Designing a nanobody against a RelE/ParE family toxin

The target is a type II toxin-antitoxin system RelE/ParE family toxin from Planomonospora.

Target sequence: MARYTVFLDHEAALAASAMPDRVLKEIVSVLGTLAEDPYPGSDMLDPEGPQTERLVVGESVVMTLVINESAHEINVLGVIWTG

Starting nanobody, numbered sequentially rather than by an antibody scheme: QVQLVESGGGSVQAGGSLRLSCAASGNTRILLTMGWFRQAPGKEREGVAALTRFLGSTYYADSVKGRFTVSLDNAKNTVYLQMNSLKPEDTALYYCAAAWAFSSTGWGRPSFYNYWGQGTQVTVSA

The two are predicted to dock like this:
Amino acid sequence: MARYTVFLDHEAALAASAMPDRVLKEIVSVLGTLAEDPYPGSDMLDPEGPQTERLVVGESVVMTLVINESAHEINVLGVIWTG
Amino acid sequence: QVQLVESGGGSVQAGGSLRLSCAASGNTRILLTMGWFRQAPGKEREGVAALTRFLGSTYYADSVKGRFTVSLDNAKNTVYLQMNSLKPEDTALYYCAAAWAFSSTGWGRPSFYNYWGQGTQVTVSA
């Protein structure tokens, strides 16, 4: 059961839209898993920063996201295709 | 720059069927959720059905479950709403909407969506 709403920031959405279908599908699949619980599948973006700023390293992508716990929202701020 | 154009609205007698289409154009690859809303005169716009691309999840308002089906043709970038067993209460202006977001709980909120079509009228007579 998804606990969070996932929003892509405009810049992240544009970046994702330019990637191959297989990469876009990976992005959406990973975000679907994070929507249930974003913490086990991600790392702190900065070890000295807030826990709600996360780094996600997938097979083909790296994503940065911010969690708004009170609103149950995940905002994807950046997406980089590593392949 | 995404444009949504609805079609397929019209008049039908109660018990009949209609299929609405929403053709998306422009940068459609950013669209993660596509959905249908409706608004009757004097009422607020309400979520009817939605579909999450790639994940395949579908959502429906209780009032339409079992009668309406949302589907997607990826090749045509077109989402459909098949409406069966229509009732006079289904009379409304139907809007297509799309978002670069997905949520099992937020799919029915208008503020969730980034793009909207112009609407197509559905009129169901008794």

All structures and outcomes here are computed, and none has been tested in the laboratory.

Step 1 replaces F with I at binder positions 102 and 112, both in CDR3. F102 touches target V6, L31 and G32 and forms a backbone hydrogen bond with V6, while F112 rests on target T5 and F7. What does trading rings for branched chains do?

Prediction: The design is a better predicted binder, and both replacements are kept. I102 retains the backbone bond and L31, and I112 retains F7. Compact hydrophobic groups apparently suffice, though the shorter contact list does not explain the gain.

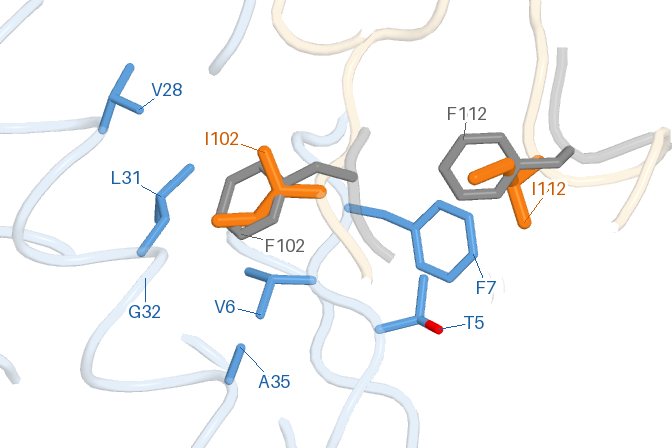
F to I at 102 and 112 near target T5, V6, F7 and L31, with old side chains gray, new ones orange and the target blue. Only one of the repeated predictions is pictured each time, with dashes for its possible hydrogen bonds; the text counts only contacts that most of the models share.

Step 2 tries F to R at position 54, in CDR2, and I to W at 102. F54 lies against L24, K25 and V28 on a target helix, and I102 against target L31. How does this pair fare?

Prediction: It ranks far lower than the best design so far, with no reliable placement on the target. A charge beside target K25 or an oversized ring at 102 could be responsible.

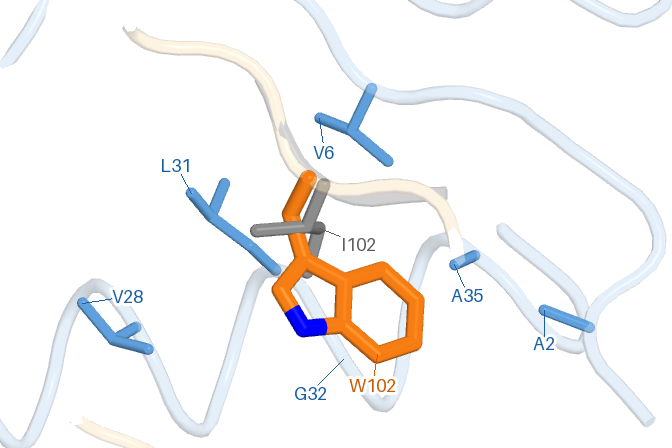
I to W at 102, near target V6, V28 and L31.

Step 3 puts Y in place of R at positions 29 (CDR1) and 109 (CDR3). R29 forms a salt bridge with target D21 and hydrogen bonds to the backbone of target S17 and M19; R109 only grazes target T5 and E73. What follows?

Prediction: Predicted affinity is much lower, and the binding arrangement is uncertain. Tyrosine cannot form the salt bridge, a plausible cause, although the two replacements are not separated.

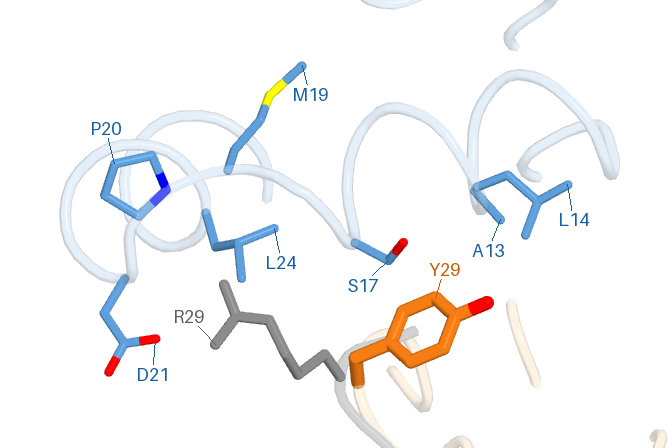
R to Y at 29, near target S17, M19 and D21.

Step 4 makes I to L at 102 and S to Y at 103. I102 meets target V6 and L31, and S103 hydrogen bonds to target T5. How does the design compare?

Prediction: It is far inferior by the score. L102 keeps its neighbors and adds target V28, but Y103 touches target A2 instead of T5, and binder W100 loses its backbone bond to target L8. This suggests CDR3 is shifted along the target strand.

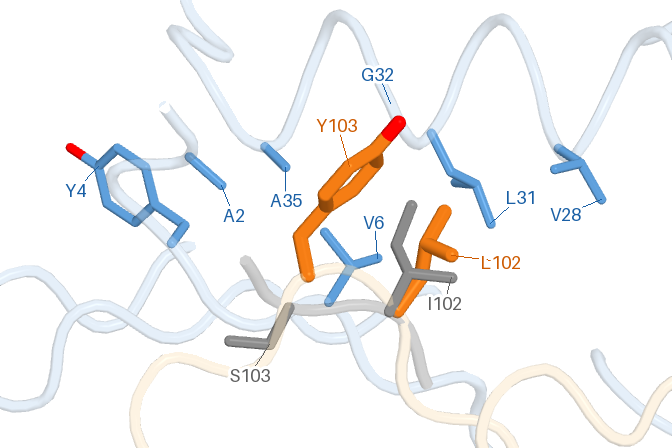
I to L at 102 and S to Y at 103, near target A2, V6 and L31.

Step 5 changes W to L at position 100 in CDR3. Besides its backbone bond to target L8, W100 touches target H10 and A13. What does a smaller side chain do?

Prediction: The replacement is expected to enhance affinity and is carried forward. L100 keeps the backbone bond and H10 but leaves A13, while binder R29 and I30 lose touch with target L24 and S17, respectively. The large ring seems unnecessary, but these contacts do not account for the improvement.

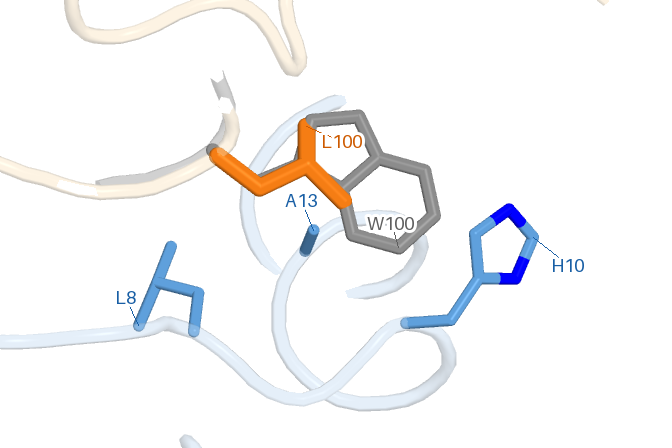
W to L at 100, near target L8, H10 and A13.

Step 6 alters CDR1 with R to S at 29 and I to N at 30. R29 holds target S17, M19 and D21, and I30 touches target A13 and L14. What is the effect of small polar residues?

Prediction: The design is a poorer predicted binder. S29 still bonds to the target S17 backbone, and N30 bonds to that of A13, but the links to M19, D21 and L14 disappear. The new bond probably cannot repay those losses.

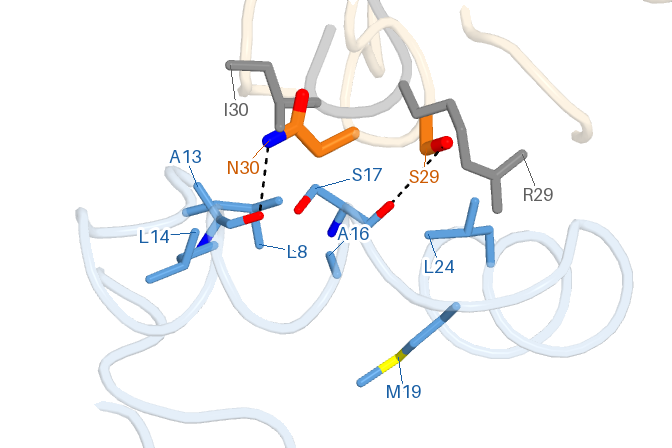
R to S at 29 and I to N at 30, near target A13, L14 and S17.

Step 7 makes one replacement, I to H at 102, where the binder's side chain rests on target L31. How is histidine received?

Prediction: It ranks far lower, and no dependable complex emerges. Since phenylalanine was accommodated here, the likely trouble is placing a polar ring on a hydrophobic patch.

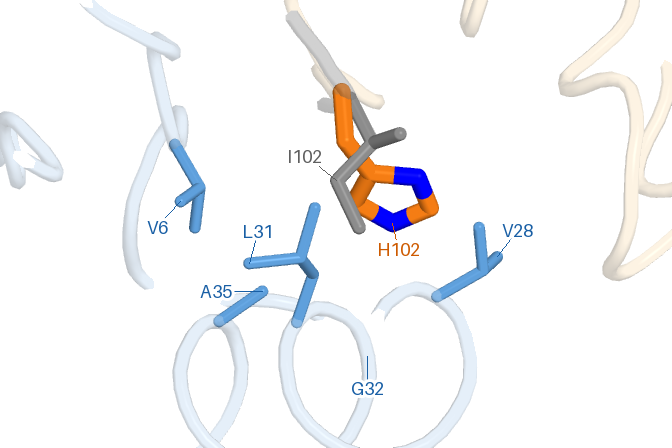
I to H at 102, near target V6, V28 and L31.

Step 8 combines R to L at 53, in CDR2, with A to I at 101, in CDR3. R53 just brushes target V28, and A101 sits against target F7. What comes of the added hydrophobicity?

Prediction: Predicted affinity falls sharply, and the nanobody's position is unresolved. Isoleucine may crowd target F7 between the backbone bonds on either side, but position 53 could also contribute.

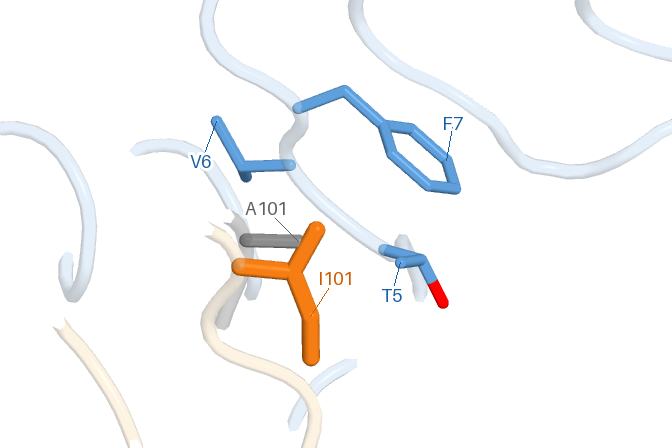
A to I at 101, near target T5, V6 and F7.

Step 9 makes F to A at 54 and I to V at 102. F54 covers target L24, K25 and V28, while I102 touches target L31. How does trimming them affect the design?

Prediction: It is a much poorer predicted binder. V102 keeps the same partners, but A54 reaches only target V28. Binder R29 regains target L24, and binder R109 loses a hydrogen bond it has been making to target T5. Uncovering the helix is the likelier cause, though it is not isolated.

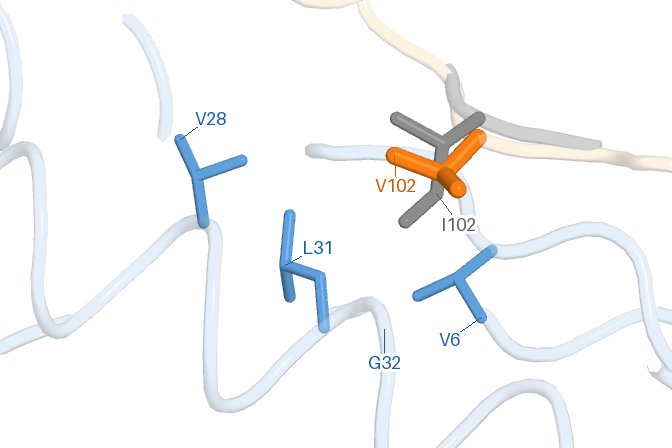
I to V at 102, near target V6, V28 and L31.

Step 10 tries I to Y at 102 and S to A at 104 in CDR3. I102 contacts target V6 and L31, and S104 scarcely meets target A2. Where does this variant rank?

Prediction: It ranks far lower. Y102 keeps the backbone bond but trades target L31 for G32 and A35, A104 stays peripheral, and binder R109 loses its bond to target T5. The hydroxyl-bearing ring may fit poorly beside L31.

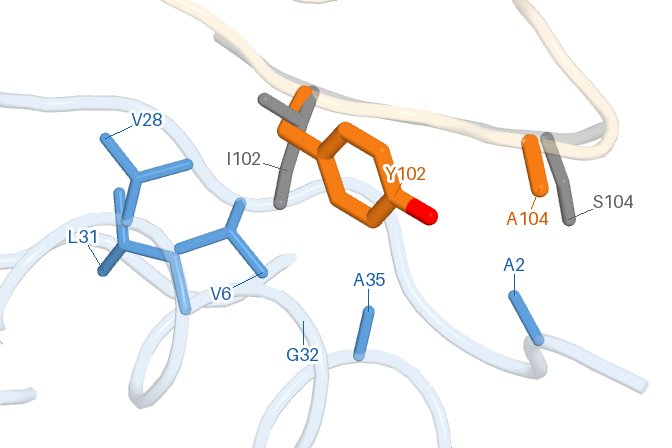
I to Y at 102 and S to A at 104, near target A2, L31, G32 and A35.

Step 11 pairs R to K at 29 with A to G at 101. R29 engages target S17, M19 and D21, and A101 touches target F7. What happens?

Prediction: The pair is expected to reduce affinity greatly. K29 preserves the hydrogen bonds and salt bridge and adds target L24, whereas G101 hardly reaches target V6 and F7. Suspicion falls on glycine, which removes a methyl group and loosens the backbone.

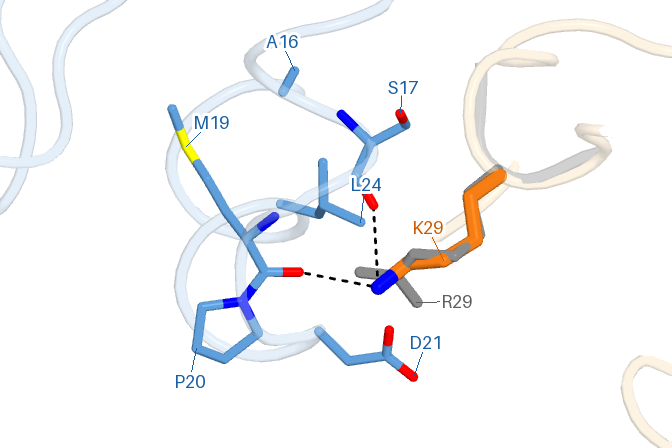
R to K at 29, near target S17, M19, D21 and L24.

Step 12 joins F to Y at 54 with A to G at 101. The outgoing F54 touches target L24, K25 and V28, and A101 touches target F7. How does this combination do?

Prediction: It is far inferior by the score. Y54 keeps the same helix contacts, while G101 again has little hold on F7. Glycine is common to this step and the previous one, which strengthens the case against it without proving it.

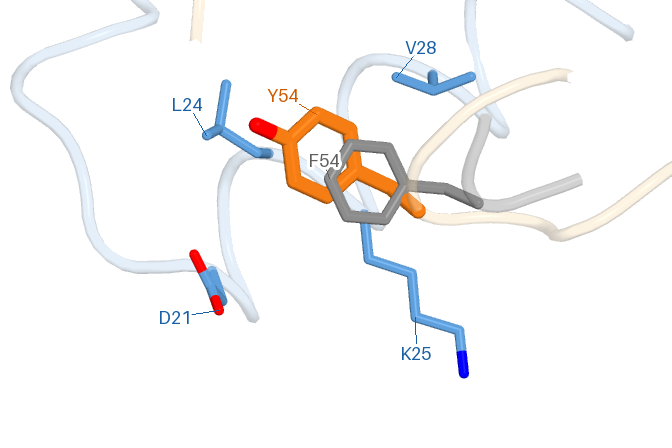
F to Y at 54, near target L24, K25 and V28.

Step 13 replaces L with Y at position 55 in CDR2, where leucine lies on target V28 and S29. What does a ring do here?

Prediction: Predicted affinity is lower. Y55 keeps S29 but loses V28, and binder R109 no longer bonds to target T5. Leucine probably fits the nonpolar V28 more closely.

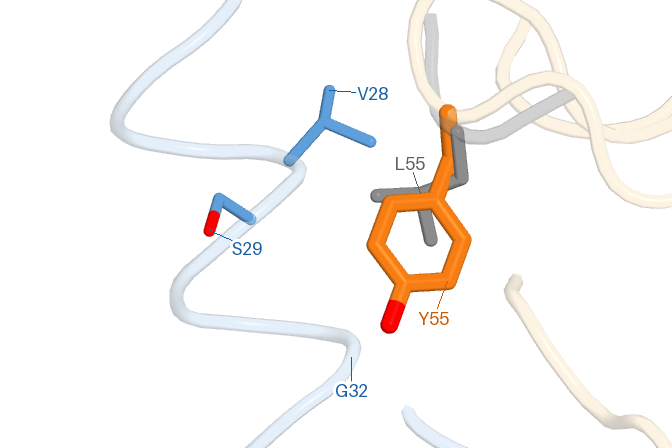
L to Y at 55, near target V28 and S29.

Step 14 makes I to A at 30 and L to F at 32 in CDR1. I30 touches target A13 and L14, and L32 touches only target L8. What results from shifting bulk along the loop?

Prediction: The design ranks higher and becomes the best design so far. A30 keeps A13, while F32 spans target L8, L24, I27, V28 and L31. Binder R29 and L100 also regain target L24 and A13, respectively. The ring appears to fill a hydrophobic groove between strand and helix, though A30 may help too.

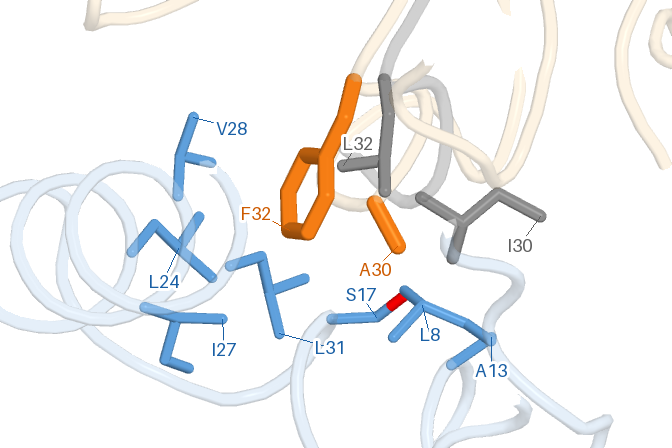
L to F at 32 and I to A at 30, near target L8, A13, L24, I27, V28 and L31.

Step 15 tries R to K at 53 and G to R at 106, in CDR3. R53 only skims target V28, and G106 has no lasting target contact. How does this pair compare?

Prediction: It is superior by the score, and both replacements stay. K53 remains marginal, but R106 forms a salt bridge with target E73 and hydrogen bonds to target T5 and the A71 backbone. This added polar anchor is the likely source of the gain, although it is not tested alone.

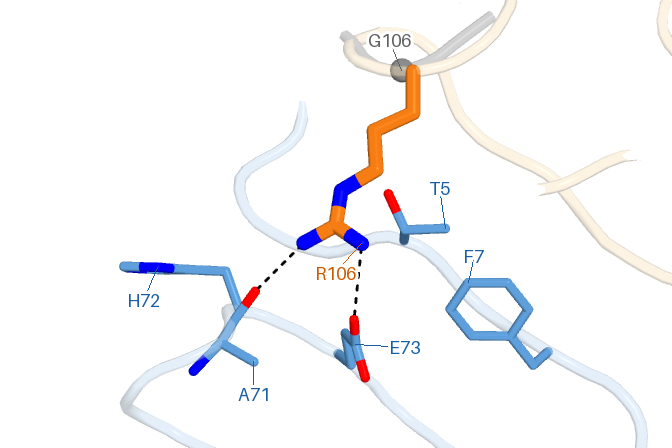
G to R at 106, near target T5, A71 and E73.

Step 16 changes L to V at 100. L100 has the backbone bond to target L8 and touches target A13. What does shortening it do?

Prediction: The replacement is expected to reduce affinity. V100 keeps both partners, binder A30 gains target S17, and binder F54 loses target D21. These small shifts offer no clear explanation.

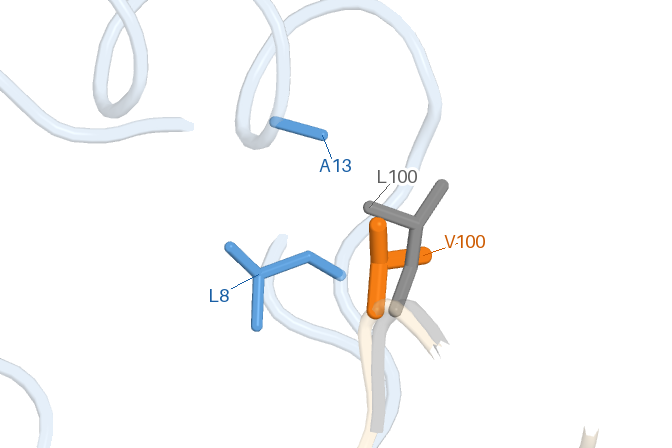
L to V at 100, near target L8 and A13.

Step 17 makes F to P at 32 and S to G at 103. F32 occupies the target groove from L8 to L31, and S103 bonds to target T5. What is the outcome?

Prediction: The design is a much poorer predicted binder. P32 only brushes target V28, and G103 only grazes target Y4. Binder A30 picks up target A16 and S17, while binder F54 loses target D21. Emptying the groove and dropping the T5 bond probably both matter.

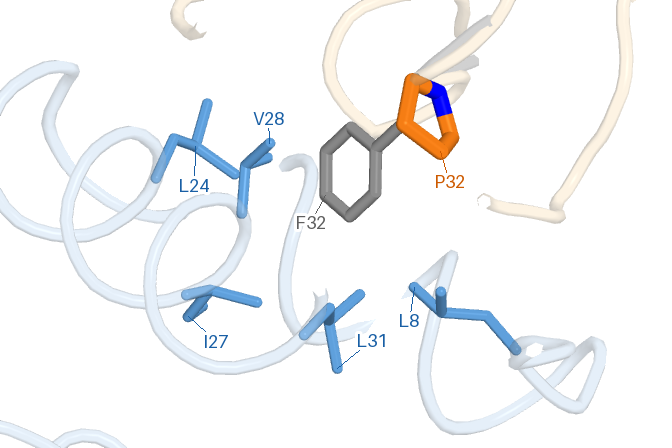
F to P at 32, near target L8, L24, I27, V28 and L31.

The best design overall comes from step 15 and carries the replacements of steps 1, 5, 14 and 15. It ranks far higher than the starting nanobody, and its interface is modelled with confidence.

Final sequence: QVQLVESGGGSVQAGGSLRLSCAASGNTRALFTMGWFRQAPGKEREGVAALTKFLGSTYYADSVKGRFTVSLDNAKNTVYLQMNSLKPEDTALYYCAAALAISSTRWGRPSIYNYWGQGTQVTVSA

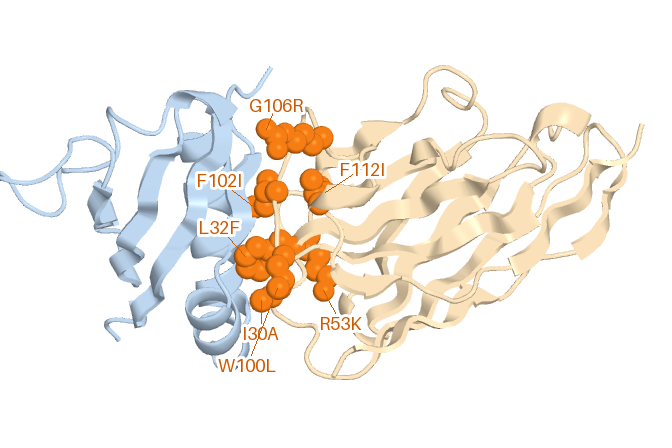
The final complex, with the target pale blue, the binder pale orange and side chains that differ from the start as orange spheres.

The predictions favor a binder whose CDR3 runs along the target strand, with backbone bonds from position 100 to target L8 and from 102 to target V6. In that loop they prefer leucine at 100, alanine at 101, isoleucine at 102 and 112, and serine at 103 to bond with target T5. They also favor hydrophobic cover for the target helix around L24, V28 and L31, supplied by binder F32, F54 and L55, with a small A30 beside target A13. Positive side chains anchor the edges: binder R29 at target D21 and binder R106 at target E73.

The predictions argue against histidine at 102, valine at 100 and tyrosine at 55. With less certainty, because the replacements came in pairs, they also discourage tryptophan or tyrosine at 102, glycine or a bulky residue at 101 or 103, removing the ring at 32 or 54, and losing the charge at 29.